Designing a minibinder for the exposed strands of YjhB

The site on ADP-ribose pyrophosphatase YjhB, a NUDIX family enzyme, poses a problem of mixed chemistry. Its strands and loops expose backbone groups that can take hydrogen bonds, beside a patch of tryptophan and aliphatic side chains bordered by charges of both signs. A binder has to cover the greasy surface while compensating any polar group it takes away from water. All structures and binding effects described here are computed, not measured.

The target sequence is: MSVRVTGVVIEDGHVLLLDQDTGGGRSWSLPGGKVEAGETLAGALVREMREETGAEVEVGRLLYVCDHVPAGVVHITFEARRVGGVLGDVAGTDTRPIRAVAFVALADLPGLGFGERFVELARAGFPGAGSYMGEKAAIGL

The starting 69-residue minibinder is: QIDLSRPFEFRVGGRRYRLENGLLYFIPPDGSHRFYVRFTRAIRAQLSDSERRRVDLAEERAREAERRQ

Predicted starting complex, target first:
């Protein structure tokens, strides 16, 4: 089982997303990726944010720990804050290129395939931050 | 000559985009609210020359506006 870290960067009620073919049908998603050997969770998130969005971030609080059984992954969500970088200034991958990055209004997330629960949690300030939340679908992801 | 005040719609990678008033939007396929995007290098390699010139000009204006903050 591997560990995937994802970051939630919210500015003025808008969350940072990227557009990429994921193989699961959804294209717009939270930035993140698998933790590599020798990395801390926060270090992996900083690297993934840079690689995928061009953003330089500081990692904030742990939000939620979830299972994602179909992928064999522990899914860990962190709050993060943008402190620099140039959005979109990233090299693509050869197989699943990232097309674009955007800050998207929380109200628009369900139209992109996010569960309403994620919007509710974000608007409430992520209550119970640091908790195990079961399968990642339970937090609308 | 490129006139960023005129709307310009295009498709790349099966997705719809619109340049309007120097801003680049993604147009969701279900007609829901469009939103601003920043293209990566990967998608820019798939643009036609005309599309790339328009996107490059809009992005330069956006960077200029950010520097003035």
């Amino acid at each position: 089982m591997s560990v995937r870290v994802t970051g939630v960067v919210i500015e003025d009620g808008h969350v940072l997303l990227l557009d990429q073919d994921t193989g699961g049908g959804r294209s717009w998603s939270l930035p993140g990726g698998k933790v590599e050997a020798g990395e801390t969770l926060a270090g992996a998130l900083v690297r993934e944010m840079r690689e995928e969005t061009g953003a330089e971030v500081e990692v904030g609080r742990l939000l939620y720990v979830c299972d994602h059984v179909p992928a064999g992954v522990v899914h860990i969500t962190f709050e993060a804050r943008r402190v620099g970088g140039v959005l979109g200034d990233v090299a693509g991958t050869d197989t699943r290129p990232i097309r674009a990055v955007a800050f998207v209004a929380l109200a628009d997330l369900p139209g992109l395939g996010f569960g309403e629960r994620f919007v509710e949690l974000a608007r409430a300030g992520f209550p119970g931050a640091g908790s195990y939340m079961g399968e990642k679908a339970a937090i609308g992801l | 000559q490129i006139d960023l005040s005129r709307p310009f719609e295009f498709r790349v990678g099966g997705r719809r985009y619109r340049l309007e008033n120097g801003l680049l939007y993604f147009i969701p396929p279900d007609g829901s609210h469009r939103f601003y995007v920043r293209f990566t290098r990967a998608i820019r390699a798939q643009l036609s020359d005309s599309e790339r010139r328009r996107v490059d000009l809009a992005e330069e204006r956006a960077r200029e506006a950010e520097r003035r903050q």

In the starting model, a binder loop runs along the target, with Arg38 and Thr40 making main-chain hydrogen bonds to target Val101 and Arg99. Binder Phe35 rests on the patch of target Trp28, Ala102, Val104 and Leu112, and binder Phe26 and Val37 also lean on that tryptophan. Binder Arg15 forms salt bridges with target Asp19 and Asp21. A script chooses the changes and applies them to the running best, initially this starting design.

The first design modifies the binder through T40V/A42K, and its predicted affinity falls. Valine keeps the threonine's packing against target Val90, Ile98 and Arg99, but has no hydroxyl to hydrogen-bond with the backbone of the last two. Lys42, in the binder's first helix, only grazes target Ala91. The missing hydroxyl is the likely cost, although binder Val37 also slips off target Trp28. Neither change is kept.

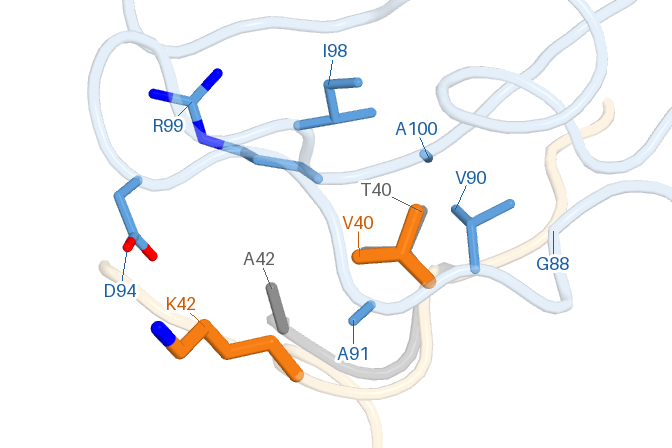
T40V/A42K near target Val90, Ala91, Ile98 and Arg99, with old side chains gray, new ones orange and target residues blue. Throughout, dashed lines are the polar contacts of just the one model drawn; the discussion ignores those that don't recur across predictions.

Relative to the running best, V37I/I43E makes the predicted interaction far weaker. The binder cannot be placed reliably, so we have only the old contacts to reason from. Isoleucine adds bulk where loop residue Val37 meets target Trp28, and glutamate puts a charge where Ile43, in the first helix, lies against target Arg99. Either could be responsible, and both are dropped.

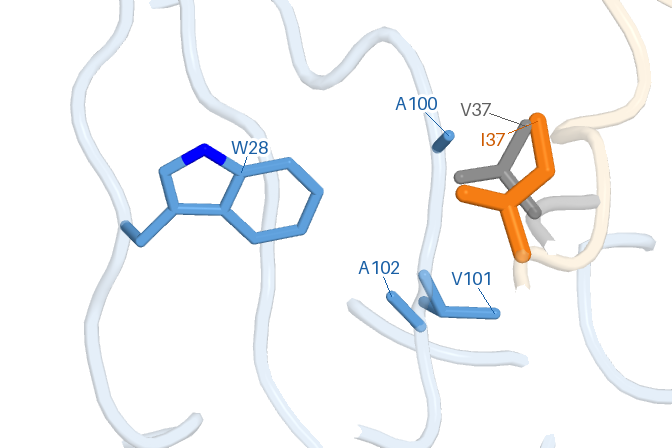
V37I with target Trp28, Ala100, Val101 and Ala102.

Once Y17A/F39G is introduced, the binder is expected to hold the target far more loosely. No dependable complex emerges, yet Tyr17 in the binder's second strand and Phe39 in its loop only skim the target, so lost contacts explain little. Removing both rings, and putting a flexible glycine in the loop, may undermine the binder's own shape. The starting design stays.

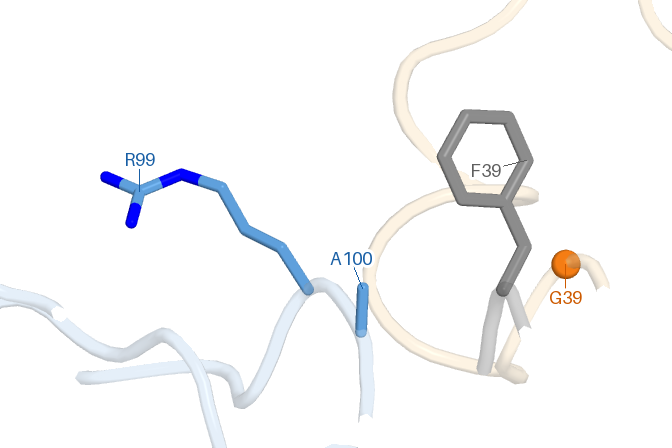
F39G laid onto the earlier design's pose, beside target Arg99 and Ala100.

The binder bearing R41N/I43G is predicted to stick about as well as the running best. Its first helix gives up Arg41's salt bridge to target Asp89 and main-chain bond to Val90, along with Ile43's packing against target Arg99. New contacts, including a hydrogen bond from binder Tyr17 to target Asp19, may compensate, or the old ones may be worth little. The pair is not carried forward.

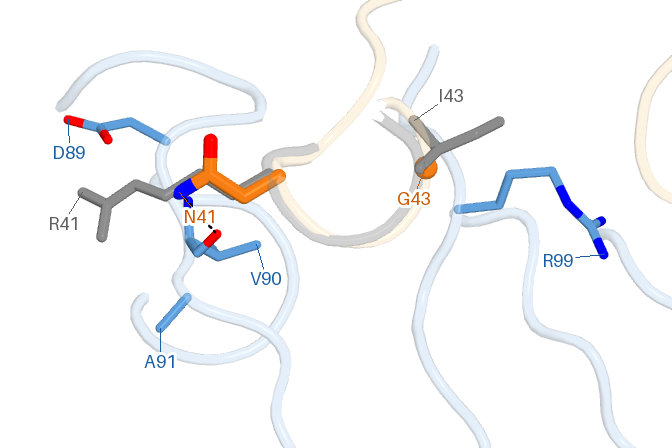
R41N/I43G with target Asp89, Val90, Ala91 and Arg99.

Owing to V37F/F39L, the modelled complex weakens sharply and has no well-defined arrangement. Both changes fall in the binder loop, where Val37 touches target Trp28 and Phe39 hardly reaches the target. Position 37 has now been enlarged twice with the same result, which suggests limited room, though each time another change came along. The running best stands.

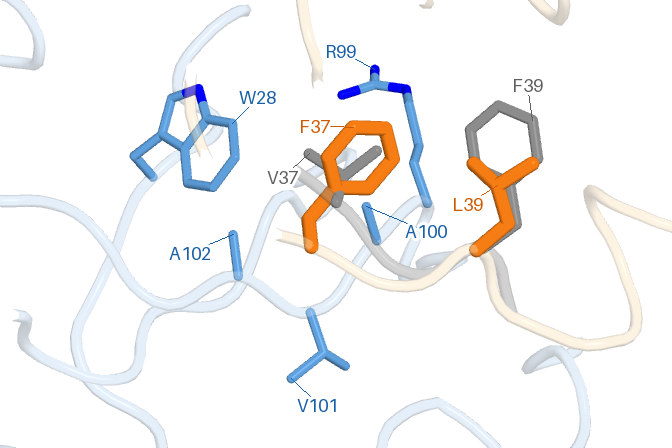
V37F/F39L with target Trp28 and the stretch from Arg99 to Ala102.

Think of F26Y/F35E as a large downgrade to predicted binding. There is no trustworthy model to inspect, but glutamate would bring a carboxylate onto the hydrophobic patch that binder Phe35 covers, and stripping water from a charge is costly. That seems a bigger insult than a hydroxyl on Phe26, in the binder's third strand beside target Trp28. Both changes are discarded.

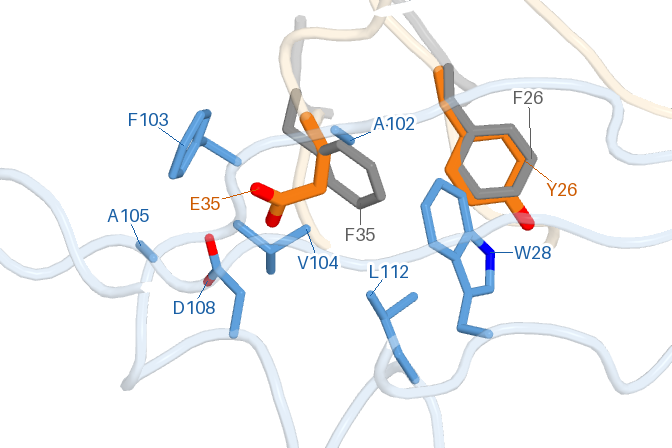
F26Y/F35E with target Trp28, Ala102, Val104, Asp108 and Leu112.

The next design alters the binder through R15D/T40D, and its computed affinity falls steeply, leaving no credible binding mode. Aspartate at position 15, in the second strand, would face target Asp19 and Asp21 and turn attraction into repulsion. At position 40, a carboxylate cannot donate a hydrogen bond to the target backbone as threonine can. Either might suffice, and neither is kept.

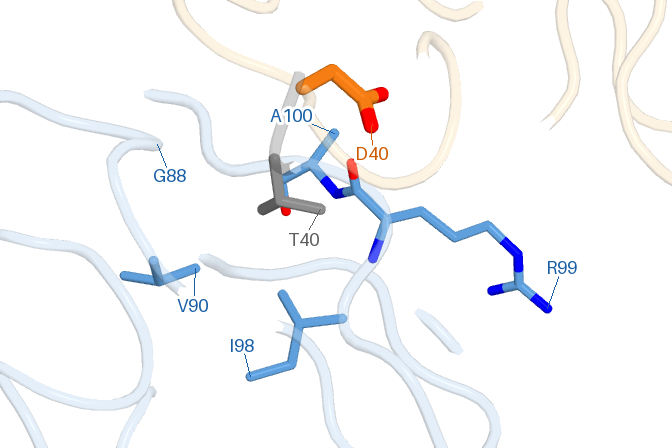
T40D laid onto the earlier design's pose, near target Val90, Ile98 and Arg99.

Compared with the running best, R15K/F35Y makes the predicted interaction much weaker, and the binder's position becomes uncertain. Both changes look conservative. However, lysine lacks the broad guanidinium with which Arg15 can reach target Asp19, Asp21 and Ser27, and tyrosine brings a hydroxyl to the nonpolar patch. We cannot tell which matters more, and the pair is set aside.

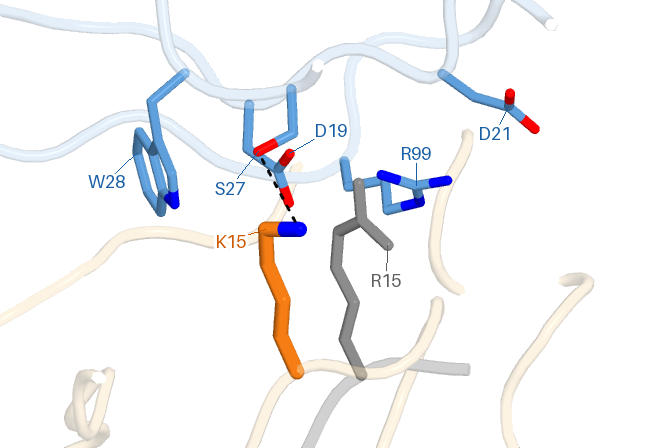
R15K with target Asp19, Asp21, Ser27, Trp28 and Arg99.

With R38F/T40Q in place, the binder is predicted to bind far more loosely and finds no settled position. In the starting loop, Arg38 lies against target Leu87, which a phenyl ring could plausibly do too. Glutamine is the likelier problem, since its longer side chain may overshoot the target backbone that Thr40 hydrogen-bonds to. The starting design remains the running best.

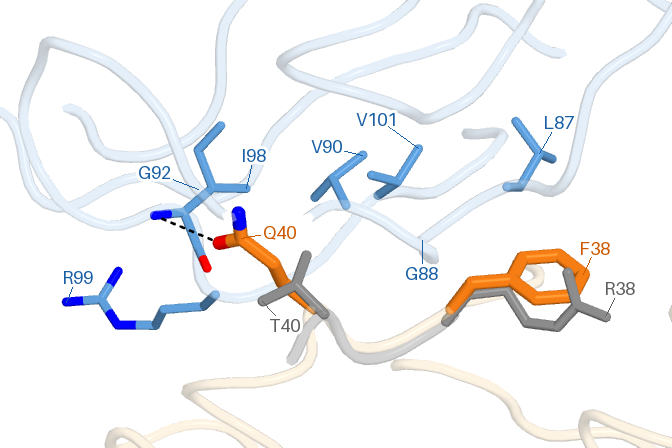
R38F/T40Q with target Leu87, Val90, Ile98, Arg99 and Val101.

The binder carrying F35Q/T40V is expected to stick far worse than the running best, and it cannot be placed with any certainty. The earlier design containing T40V still gives a defined complex, so suspicion falls on trading the Phe35 ring for a polar amide over target Trp28 and its neighbours. The two losses may also compound. Neither change goes forward.

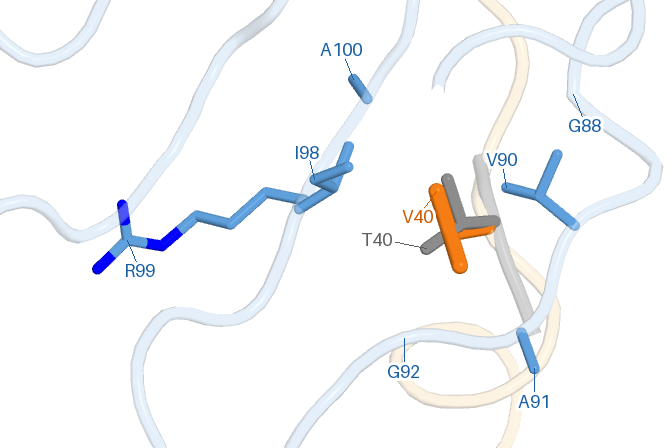
T40V with target Gly88, Val90, Ile98 and Arg99.

Owing to R38Y/F39L, the modelled complex strengthens. Binder Tyr38 keeps the contact with target Leu87 and the main-chain bond to Val101, and now packs against Val101 too, as suits a ring among aliphatic side chains. Leu39 is as marginal at the interface as Phe39 was. Elsewhere, binder Gly13 gains a backbone hydrogen bond to target Arg99, Val37 reaches target Ala102, and Glu66 pairs with target Arg82. The credit cannot be divided, but tolerance of leucine here points to V37F as the trouble in V37F/F39L. This design becomes the running best.

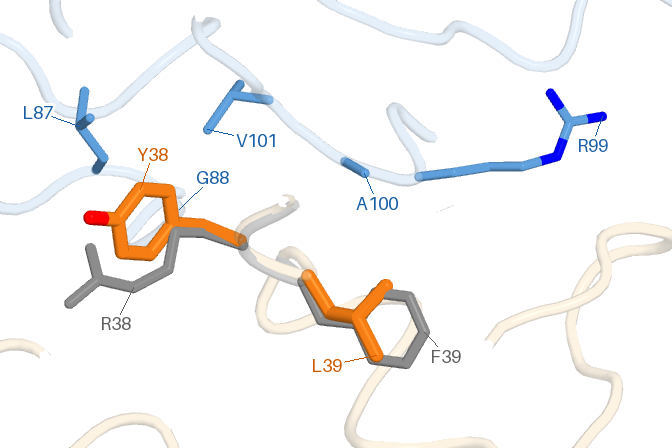
R38Y/F39L with target Leu87, Gly88, Arg99, Ala100 and Val101.

Think of D30S/F35M as a downgrade to predicted binding. Binder Met35 still touches target Trp28, Val104 and Leu112 but misses Ala102, which suggests that a flexible chain covers this patch less well than a flat ring. Loop position 30 loses only a glancing contact with target Gly111, and the salt bridge from binder Glu66 also disappears. The R38Y/F39L design stays.

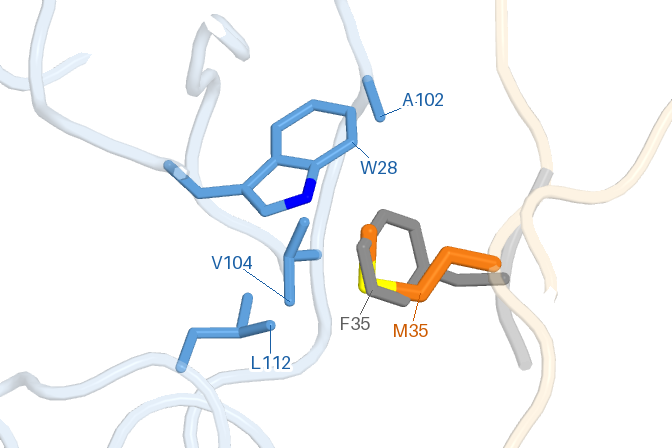
F35M with target Trp28, Ala102, Val104 and Leu112.

Here the binder is modified through F26L/E66K, and its computed affinity drops. Lys66, in the second helix, cannot keep the salt bridge to target Arg82. Leu26 still meets target Trp28, but binder Val37 loses that tryptophan and Phe35 loses target Ala102, so the ring at 26 may help organize its neighbours. The changes are not retained.

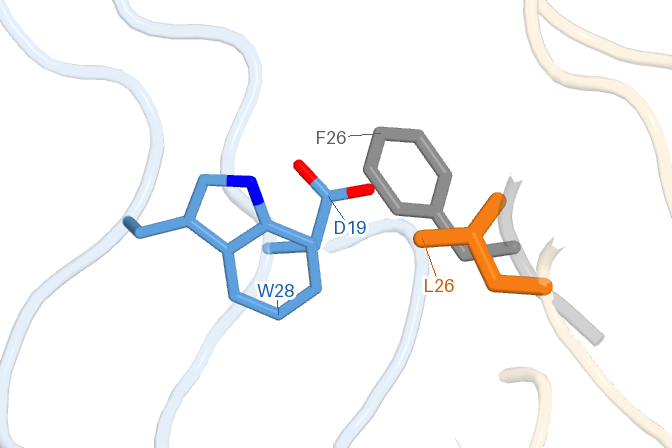
F26L with target Asp19 and Trp28.

Relative to the running best, L39H/A42F makes the predicted interaction far weaker. Binder His39 stays at the margin of the interface, while Phe42 gains packing against target Pro97 and Arg99. But binder Gly13 and Thr40 both lose the hydrogen bonds from their main chains to target Arg99. The bulky ring or the more polar histidine may be nudging the binder out of alignment, and both are dropped.

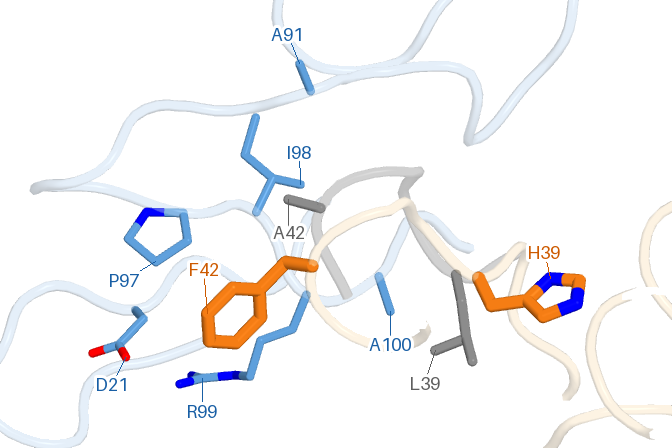
L39H/A42F with target Ala91, Pro97, Ile98, Arg99 and Ala100.

Once R63L/E66K is introduced, the binder is expected to bind about as before. Its second helix loses both Arg63's hydrogen bond to the backbone of target Leu87 and Glu66's salt bridge to target Arg82. These polar links apparently add little, perhaps because water replaces them easily, and that makes F26L the likelier cause of the drop with F26L/E66K. The running best is unchanged.

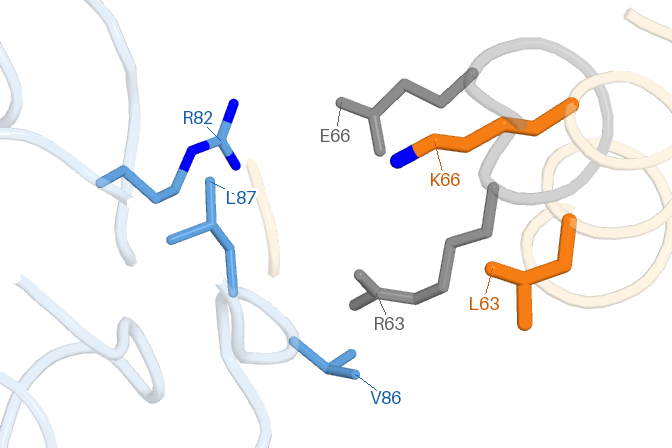
R63L/E66K with target Arg82, Val86 and Leu87.

The binder bearing G13A/Y36P is predicted to stick better than the running best. Ala13, in a binder loop, keeps the backbone hydrogen bond to target Arg99 and now also packs against it. Pro36, like the tyrosine before it, only brushes target Ala102, but it may stiffen the main binding loop in a useful shape. Nearby, binder His33 gains a hydrogen bond to target Asp108 and Val37 reaches target Ala100. Either change could account for the gain, and both are kept.

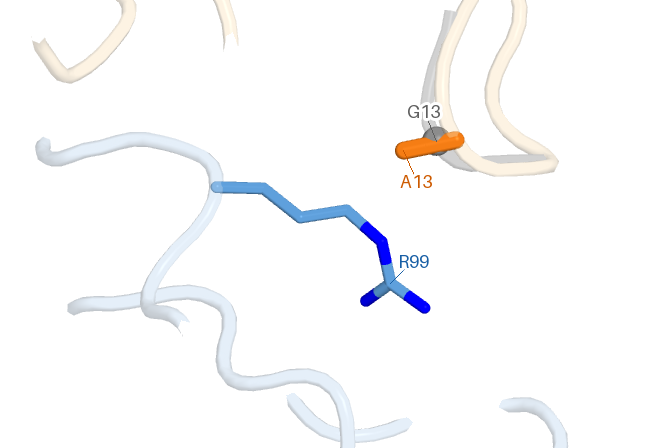
G13A with target Arg99.

The best design overall therefore carries G13A/Y36P/R38Y/F39L. It is predicted to bind far better than the starting design, with a well-defined interface.

Its sequence is: QIDLSRPFEFRVAGRRYRLENGLLYFIPPDGSHRFPVYLTRAIRAQLSDSERRRVDLAEERAREAERRQ

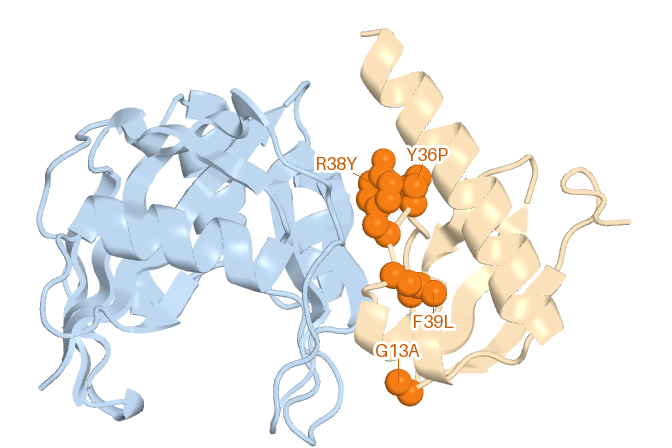
The final complex, with the target pale blue, the binder pale orange and the G13A/Y36P/R38Y/F39L side chains as orange spheres.

The predictions favor a binder whose loop pairs its backbone with target Arg99 and Val101 while covering the patch around target Trp28. They prefer phenylalanine at binder position 35, supported by another at 26 and a compact valine at 37. At 40 they prefer threonine, which both packs and hydrogen-bonds to the target backbone, and at 15 an arginine facing target Asp19. Tyr38 with Leu39, and Ala13 with Pro36, are favored as pairs. Since every design changes two residues, each single preference is an inference.

The models argue against polar or charged groups at binder position 35, extra bulk at 37, replacing Arg15 or Thr40, and adding packing at the expense of main-chain hydrogen bonds. The outlying polar contacts from binder positions 41, 63 and 66 appear to be expendable, at little predicted cost.